# Side-chain chemistry at a minibinder interface with a bacterial glycoside hydrolase

The target was a bacterial protein of glycoside hydrolase family 5, possibly a single domain of a larger enzyme. Its binding site consisted mostly of loops, in which acidic and basic side chains lay among glycines and aromatic rings. The binder was a helical miniprotein of 86 residues.

Target sequence: MRRQIQILLTALLVVLAGGSSMQAWQTAVSIEGDRFLIDGRPTYEGRAPKALGRLMNARMVNATFDDENPATRPEGLDPEVNAARFITAMDEYRAQGILAFTLNLQGGYPGYEGAINSAFEPDGSLKPAYIRRVARVIEAADAKGMVIILGLFYQRQDQILTDEDAVRAATRNAAEWIAQKGYTNVVIEIANEYRHGGFDHPLLKSDAGQIELIELARSVHPKLLVSTSGMGNARFAPMLCEAADFILLHGNGTEPEDYAERIAEVAHYGKPTVFNEDWCFSDDSRGVADAPAKATAAFEHGASWGIMNQIRNQQWPFIFGIGKSDEGQNAKEDFAAYKTLRTLVGMP

Starting binder sequence: MFSAEDQVEIFKEILELLEDYYDENGIENRSALMMAKEFVFDVEEGDDMDEEDRLKFFINLLKRLYGIAEKYGLLDEFLEIVEKYR

This is the structural model for those sequences.
Amino acid sequence: MRRQIQILLTALLVVLAGGSSMQAWQTAVSIEGDRFLIDGRPTYEGRAPKALGRLMNARMVNATFDDENPATRPEGLDPEVNAARFITAMDEYRAQGILAFTLNLQGGYPGYEGAINSAFEPDGSLKPAYIRRVARVIEAADAKGMVIILGLFYQRQDQILTDEDAVRAATRNAAEWIAQKGYTNVVIEIANEYRHGGFDHPLLKSDAGQIELIELARSVHPKLLVSTSGMGNARFAPMLCEAADFILLHGNGTEPEDYAERIAEVAHYGKPTVFNEDWCFSDDSRGVADAPAKATAAFEHGASWGIMNQIRNQQWPFIFGIGKSDEGQNAKEDFAAYKTLRTLVGMP
Amino acid sequence: MFSAEDQVEIFKEILELLEDYYDENGIENRSALMMAKEFVFDVEEGDDMDEEDRLKFFINLLKRLYGIAEKYGLLDEFLEIVEKYR
């Protein structure tokens, strides 16, 4: 407690004393109405008029991937090298108009086969090596004017936590860690698709439980912007639309013509609406990439959209950076999706 | 039309068909198969998705799997599976 207060006061004094972009924490995210602000200015100011206040993003939950289960751990995985590759690629994403990345403290590939990918010990305390790796990514994003959407809990990984008291402890510890570090570019997603059948703890699987965890995080860090994500069907519970600071939707399985309705259902809360997951790349399943159409539909109806390449970024070996036309069909679609985002937001 | 139990069983049989083909032919991009596995797991673990939305999700994913089966010349086998549950 006393050391955390001294660290926060020291970080505040450094920020107040300096006026240059070389200060410790360069990027501060906030919300005004349905708009995101970075350093007090609406995002994409001076770009496409419809982009004002949006947070176009990419899902990079495997940038910090580790797996403690030797039966599922990918051969040749070095978590620090993997994170460094992602950090090296950040400028490519920023050049396309991406302003945020989703990371997770739990889960990712291969979460289905008994992998153990968690920043939490069973009692909810933070694993030092894991959280140090996450810190490197957050700090690199800060230096580049970018935001982190930090997910805490993931289906099939919450079982690592002994009980619901451990879930509460994990939530508190994550919020305290952000406060202690003084990060100003982090917003929270409590759980990935919180009603997913893969969660064991009832606290995580209910609207009331998610509201309790949102309020717990805020009680620890009052300035923290906190949300959670609904199911993959791009819907969000009304009680959570009230409780969350911004609305996170997942567009998996949502057709482009359905985005208008899904966005309209939550628009009246006057909060930013952000898709931070969408399954929309070819893997021979449709023969045609959906990503440009989905990005356009979400954008035209007032939401921010998040790209997820379910091959390059979601399957080992992870590939970071923008796909190139000579790297096969999935990479061509990756390039086209980022070009669409760049065009929608009006990047030069 | 398809109950949640039928949806699960249909995907399990399609997964068996397609995984065997993928293994035999060295096909590595398995995103649609992974999504079908996730769907099966979610339903069997008692997901809380609205029944109408779940059916829509099922139909959309089934269309993707149909496209795969058509691409690889497995459409007769695919349709035989689906028709068992009609």
């Amino acid at each position: 407690m006393r050391r955390q207060i001294q660290i926060l006061l020291t970080a505040l004094l450094v920020v107040l004393a300096g006026g240059s972009s070389m200060q410790a924490w360069q990027t501060a995210v906030s919300i005004e109405g349905d708009r995101f602000l970075i350093d007090g200015r609406p995002t994409y100011e001076g770009r496409a008029p419809k982009a004002l206040g949006r947070l176009m993003n990419a899902r990079m939950v495997n940038a910090t991937f580790d797996d403690e289960n030797p039966a599922t751990r990918p051969e040749g995985l070095d978590p620090e090298v993997n994170a460094a590759r992602f950090i090296t690629a950040m400028d490519e994403y920023r050049a396309q108009g991406i302003l945020a990345f989703t990371l997770n403290l739990q889960g990712g590939y291969p979460g289905y086969e008994g992998a153990i990918n968690s920043a939490f010990e069973p009692d909810g305390s933070l694993k030092p090596a894991y959280i140090r790796r996450v810190a490197r990514v957050i700090e690199a994003a800060d230096a580049k004017g970018m935001v982190i959407i930090l997910g805490l809990f993931y289906q099939r990984q919450d079982q690592i936590l002994t009980d619901e008291d451990a879930v509460r402890a994990a939530t508190r510890n994550a919020a305290e860690w952000i406060a202690q570090k003084g990060y100003t570019n982090v917003v929270i997603e409590i759980a990935n698709e919180y009603r997913h059948g893969g969660f064991d703890h009832p606290l995580l699987k209910s609207d009331a439980g998610q509201i309790e965890l949102i309020e717990l995080a805020r009680s620890v860090h009052p300035k923290l912007l906190v949300s959670t994500s609904g199911m993959g069907n791009a819907r969000f519970a009304p009680m959570l639309c009230e409780a969350a600071d911004f609305i996170l939707l997942h567009g998996n399985g949502t057709e482009p013509e359905d985005y208008a309705e899904r966005i309209a259902e939550v628009a009246h809360y006057g909060k930013p609406t952000v898709f931070n997951e969408d399954w929309c790349f070819s893997d021979d399943s449709r023969g045609v990439a959906d990503a440009p159409a989905k990005a356009t539909a979400a954008f035209e109806h007032g939401a921010s959209w998040g790209i997820m390449n379910q091959i390059r970024n979601q399957q080992w070996p992870f590939i970071f950076g923008i796909g190139k036309s000579d790297e096969g069909q999935n990479a061509k679609e990756d390039f086209a999706a980022y070009k669409t985002l760049r065009t929608l937001v009006g990047m030069p | 039309m398809f109950s949640a139990e039928d949806q699960v069983e249909i995907f399990k049989e399609i997964l068996e068909l397609l995984e065997d083909y993928y293994d035999e032919n060295g096909i590595e991009n398995r995103s649609a198969l992974m999504m079908a596995k996730e769907f099966v797991f979610d339903v069997e673990e008692g997901d809380d998705m609205d029944e109408e939305d779940r059916l829509k999700f099922f139909i959309n994913l089934l269309k993707r799997l149909y496209g795969i089966a058509e691409k690889y010349g497995l459409l007769d086998e695919f349709l035989e599976i689906v028709e068992k549950y009609r």

All structures were computed, so every effect on binding described here is a prediction rather than a measurement. Each candidate was made from, and compared with, the current lead, initially the starting binder.

## Helices 2 and 3 and their connecting loop

With M to I at position 35, D to N at position 42 and F to S at position 57, the first candidate was predicted to grip the target far worse. Binder M35 had rested on target W279, binder D42 had hydrogen-bonded to target H196, and binder F57 had lain against target N252 and G253. The candidate had no reliable placement. Shortening two hydrophobic side chains may have left gaps, but the mutations could not be judged separately.

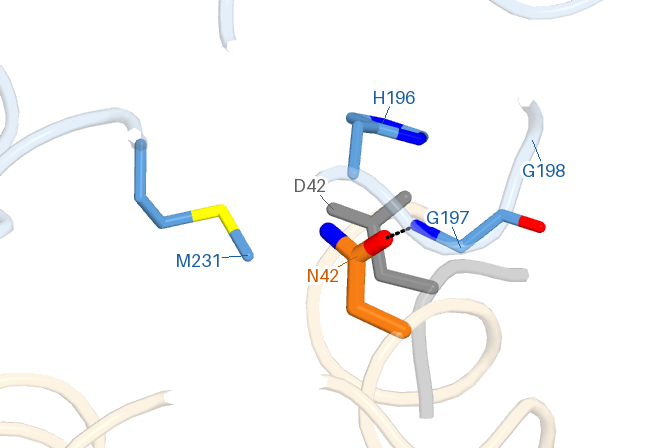
D to N at binder position 42 near target H196, G197 and M231, with the old side chain in gray, the new one in orange and target residues in blue. Throughout, dashed lines are the polar contacts of just the one model drawn; some don't hold up in repeat predictions, and the text doesn't count them.

For D to N at position 48, D to Y at position 53 and N to D at position 60, predicted binding went down sharply, again without a dependable binding mode. Binder D48 and D53 had formed salt bridges with target R195 and R235, respectively, and binder N60 had hydrogen-bonded to target E255. The set removed acids that faced arginines and added one opposite a glutamate, all plausible electrostatic penalties.

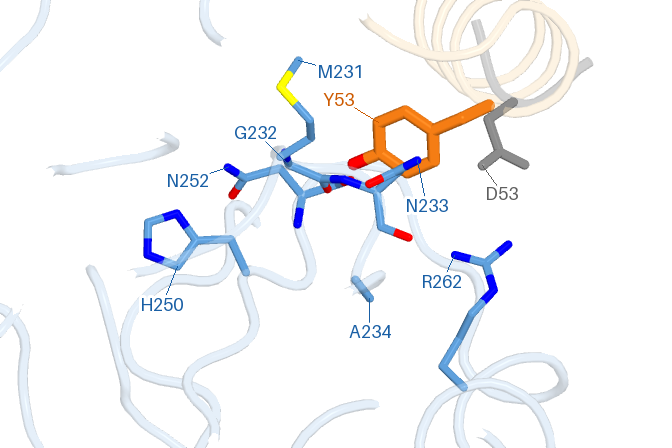
D to Y at binder position 53, overlaid on the earlier pose near target N233, N252 and R262.

Next, F to M at position 57 was examined alone, and it greatly enhanced modelled binding. Methionine kept the phenylalanine's contacts with target N252 and G253 and also reached N233 and W279. A flexible hydrophobic chain probably fitted this uneven surface better than a rigid ring. Farther away, binder S31 gained contacts with target F281 and N330. This candidate became the current lead.

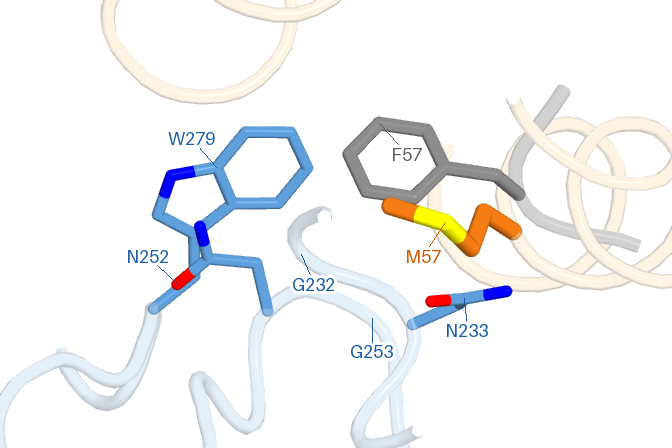
F to M at binder position 57 among target N233, N252, G253 and W279.

## The start of helix 2 and the face of helix 3

S to T at position 31 proved a loss for predicted binding. Binder S31 had touched target F281 and S282, with a backbone hydrogen bond to D283 and another hydrogen bond to N330. In a shifted pose, threonine instead met target Q310 and Q315. Its extra methyl group may have been hard to accommodate in the original arrangement.

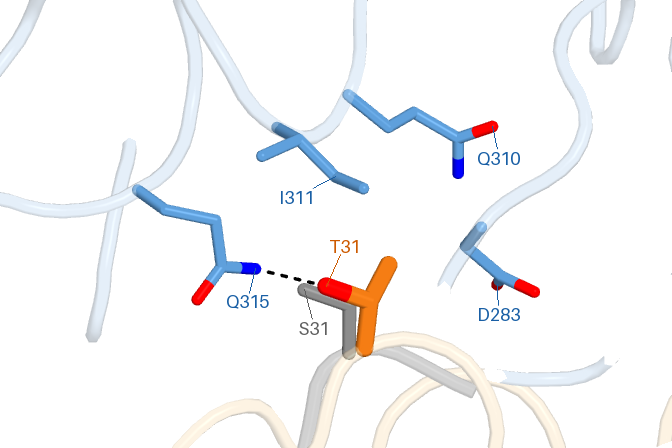
S to T at binder position 31 near target D283, Q310 and Q315, with the old binder overlaid on the new pose.

The candidate carrying D to N at position 53 underperformed the current lead by a wide computed margin and could not be placed with confidence. Binder D53 had hydrogen-bonded to target N233 and formed salt bridges with both R235 and R262. Asparagine preserves the size and hydrogen-bonding capacity of aspartate, so this isolated mutation pointed to the negative charge as the essential feature.

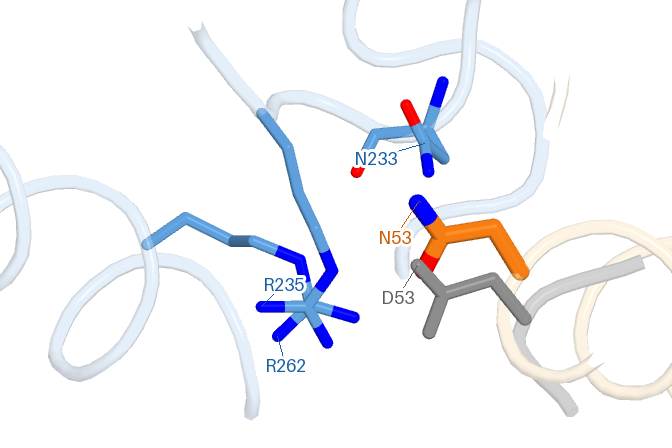
D to N at binder position 53, overlaid on the earlier pose beside target N233, R235 and R262.

Together, N to L at position 29, R to Y at position 64 and G to S at position 67 had a neutral influence on predicted binding. Binder L29 lost the asparagine's hydrogen bond to the target S282 backbone. Binder Y64 traded a salt bridge with target D290 for packing against F281 and S282, while position 67 stayed peripheral. The pose shifted, bringing binder I27 and E28 against target I311, so gains may have offset losses. The set was not retained.

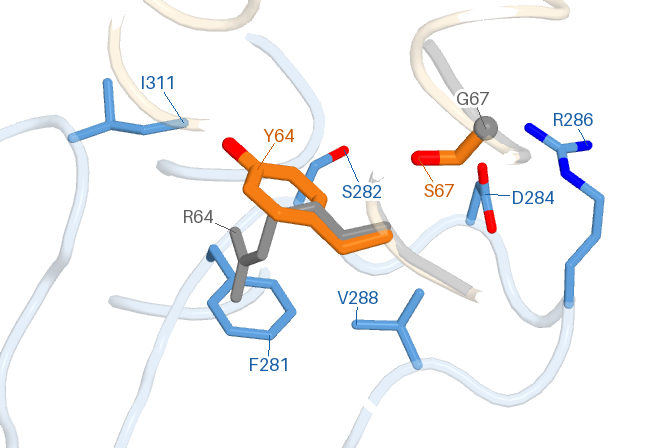
R to Y at binder position 64 and G to S at position 67 near target F281, S282, D284 and R286, with the old binder overlaid on the new pose.

With L to A at position 33, the binder was expected to hold the target about as well as before. Neither side chain made a persistent target contact, consistent with a position outside the binding face. The current lead kept its leucine.

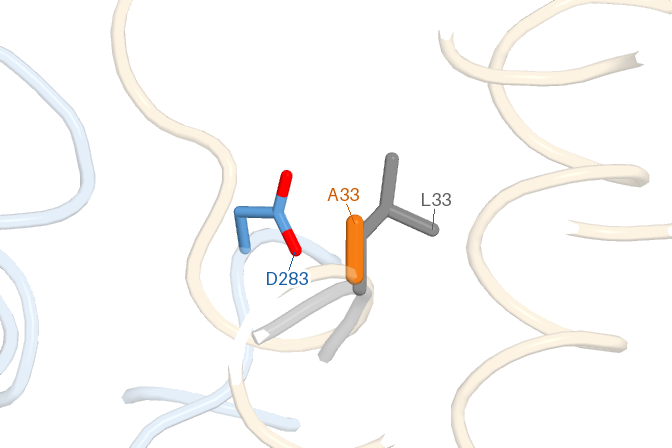
L to A at binder position 33, shown with target D283.

## Helix 2 and its flanking loops

For R to M at position 30, D to E at position 47 and M to P at position 49, predicted binding fell steeply, and no trustworthy pose emerged. Binder R30 had only grazed the target, whereas binder D47 had touched target M231 and binder M49 had covered target G232 and N233. Proline could have removed that packing and constrained the loop, although its role was not isolated.

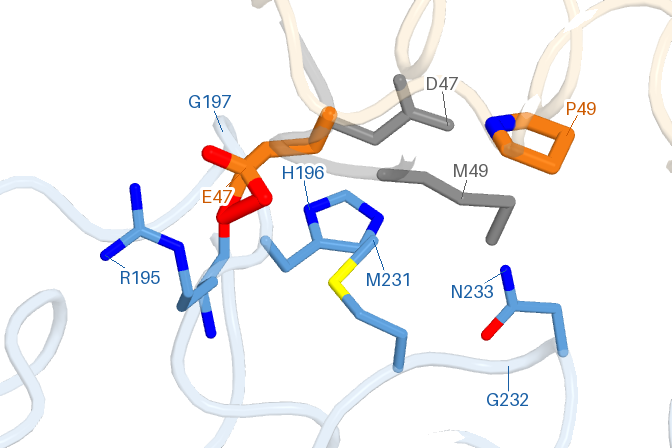
D to E at binder position 47 and M to P at position 49 near target R195, M231, G232 and N233.

The next candidate combined K to M at position 37, D to Y at position 47 and D to W at position 48. Modelled binding was greatly diminished, and the placement was uncertain. Binder K37 had made no lasting target contact. The loop mutations, however, put bulky rings where aspartates had met target M231 and R195. Crowding and loss of the R195 salt bridge were both possible causes.

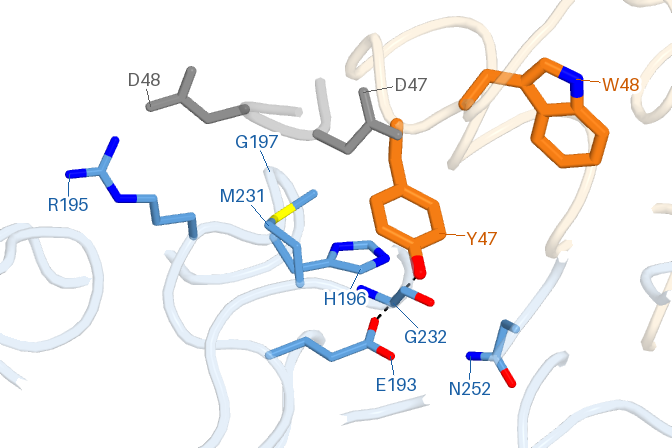
D to Y at binder position 47 and D to W at position 48 near target R195, H196 and M231.

The combination of N to Q at position 29, F to Q at position 41 and D to F at position 53 amounted to a large predicted loss. In a shifted pose, binder Q29 met target I311 and N330, and binder Q41 touched target Y112 as phenylalanine had. Binder F53 lay against target G232 and N233 but could not pair with R235 or R262. This agreed with the earlier indication that position 53 needed its charge.

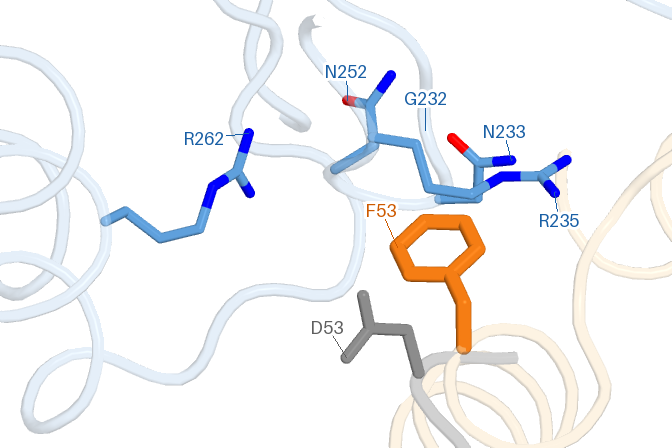
D to F at binder position 53 near target G232, N233, R235 and R262.

The set comprising Y to F at position 22, E to D at position 38 and D to E at position 42 underperformed the current lead in the predictions. Without its hydroxyl, binder residue 22 lost a hydrogen bond to target D283. The shorter binder D38 bonded to target H196 instead of W279, and the longer binder E42 reached target M231 and the G197 backbone. The pose moved, and these new contacts apparently did not compensate for those lost.

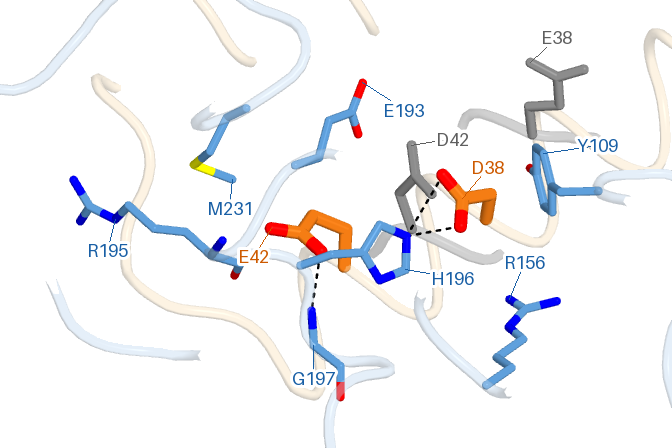
E to D at binder position 38 and D to E at position 42 near target R156, H196, G197 and M231.

A to G at position 32, at the start of helix 2, strongly disfavored predicted binding. The backbone hydrogen bonds from binder residues 31 and 32 to target D283 disappeared. Glycine can make the same backbone bonds as alanine, so the effect was probably indirect, perhaps through a more flexible helix in this particular pose.

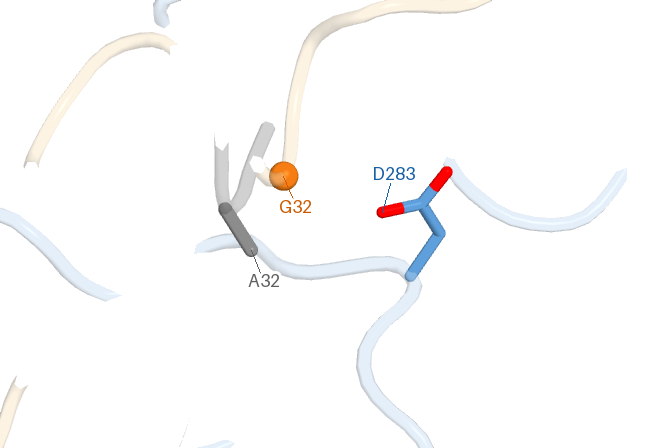
A to G at binder position 32 beside target D283.

## The surfaces around target H196 and W279

With D to N at position 42, L to Y at position 61 and R to H at position 64, the binder was predicted to grip the target better. Binder N42 kept the hydrogen bond to target H196, added one to the G197 backbone, and no longer placed a negative charge near E193. Binder Y61 extended the leucine's contact with target W279 to N252 and G253. Binder H64 exchanged a salt bridge to target D290 for hydrogen bonds to S282 and D290, and also lay against W279.

The pose shifted, and binder E38 gained a salt bridge with target R156. No single mutation could be credited, although N42, also present in the first candidate, was evidently tolerable in this setting. All three were carried into the new current lead.

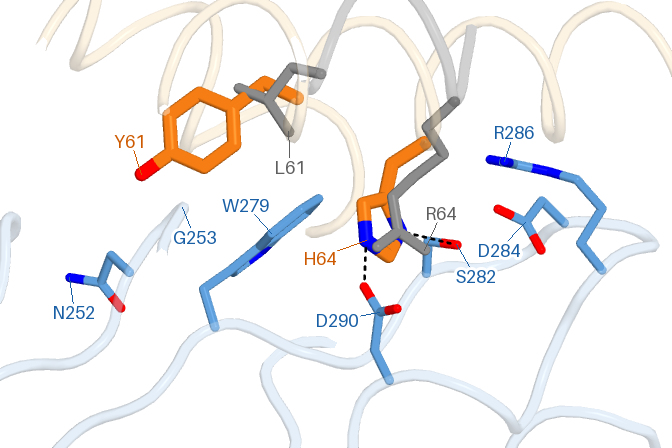
L to Y at binder position 61 and R to H at position 64 around target G253, W279, S282 and D290.

For A to G at position 32, D to A at position 47 and N to Y at position 60, predicted binding stayed level. Binder Y60 gave up the asparagine's hydrogen bond to target E255, but spread from G253 to W279 and bonded to D290 and K294. Binder H64 meanwhile lost its bond to target D290, and position 47 remained marginal. Binder G32 now made a backbone hydrogen bond to target D283, suggesting that the earlier cost of glycine depended on context. The current lead was unchanged.

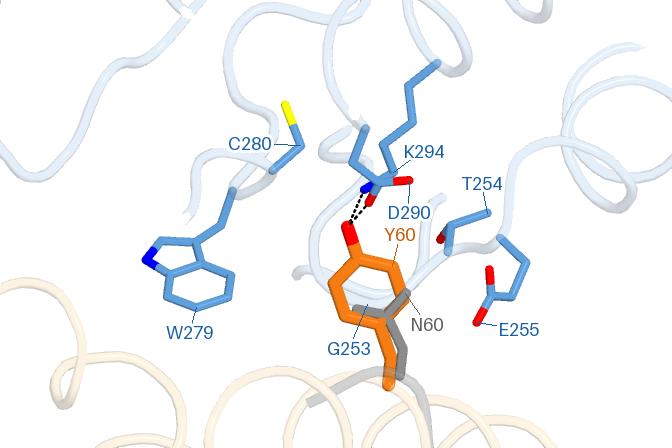
N to Y at binder position 60 near target E255, W279, D290 and K294.

E to K at position 45 was then examined with D to A at position 47 and N to Y at position 60, and the set enhanced modelled binding. Binder K45 touched target G197 as glutamate had, and binder A47 only skimmed the surface. Binder Y60 again covered target G253 through E255 and W279, hydrogen-bonding to K294, while binder S31 gained bonds to target W279 and the F281 backbone. Relative to the preceding candidate, this one kept A32 and added K45. Either difference could have mattered, and the lysine's contacts offered no explanation. The whole set was retained.

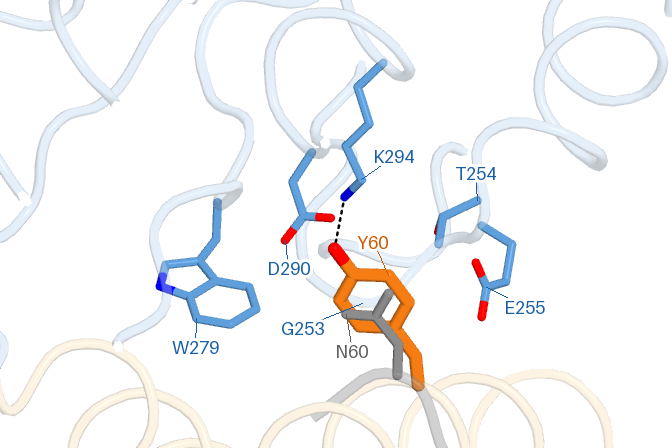
N to Y at binder position 60 against target G253, T254, E255, W279 and K294.

## The assembled interface

That candidate was the best overall, with a confidently modelled interface and far better predicted binding than the starting binder. It carried N42, K45, A47, M57, Y60, Y61 and H64.

Final binder sequence: MFSAEDQVEIFKEILELLEDYYDENGIENRSALMMAKEFVFNVEKGADMDEEDRLKMFIYYLKHLYGIAEKYGLLDEFLEIVEKYR

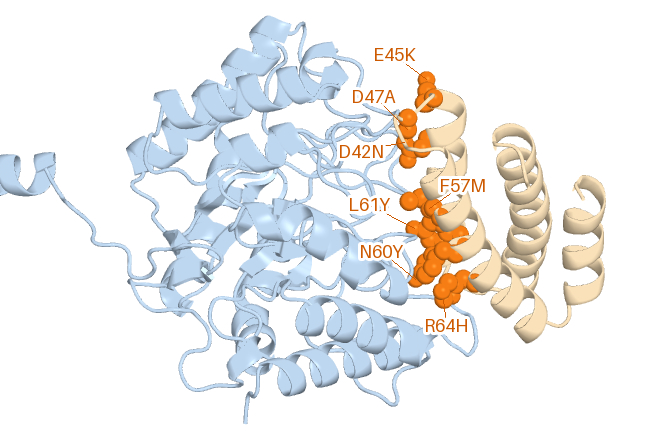
The final complex, with the target in pale blue, the binder in pale orange and side chains differing from the start as orange spheres.

The predictions favored acidic binder residues opposite the target's arginines. The clearest case was D53 between target R235 and R262, with less direct support for binder D48 at target R195 and binder E38 at target R156. Beside target H196 and G197, a neutral hydrogen-bonding residue at binder position 42 belonged to the best designs.

Around target G253 and W279, the predictions favored flexible methionine at binder position 57. As parts of larger sets, they also favored tyrosines at 60 and 61 and histidine at 64, rings that both pack and hydrogen-bond. Binder M35 and M49 supplied further packing, and serine at 31 with alanine at 32 was the safest start for helix 2.

The changes to avoid were neutralizing binder position 53, placing threonine at 31 and, depending on context, using glycine at 32. Proline or bulky rings at binder positions 47 to 49 also appeared unfavorable, although they were tested only in combination.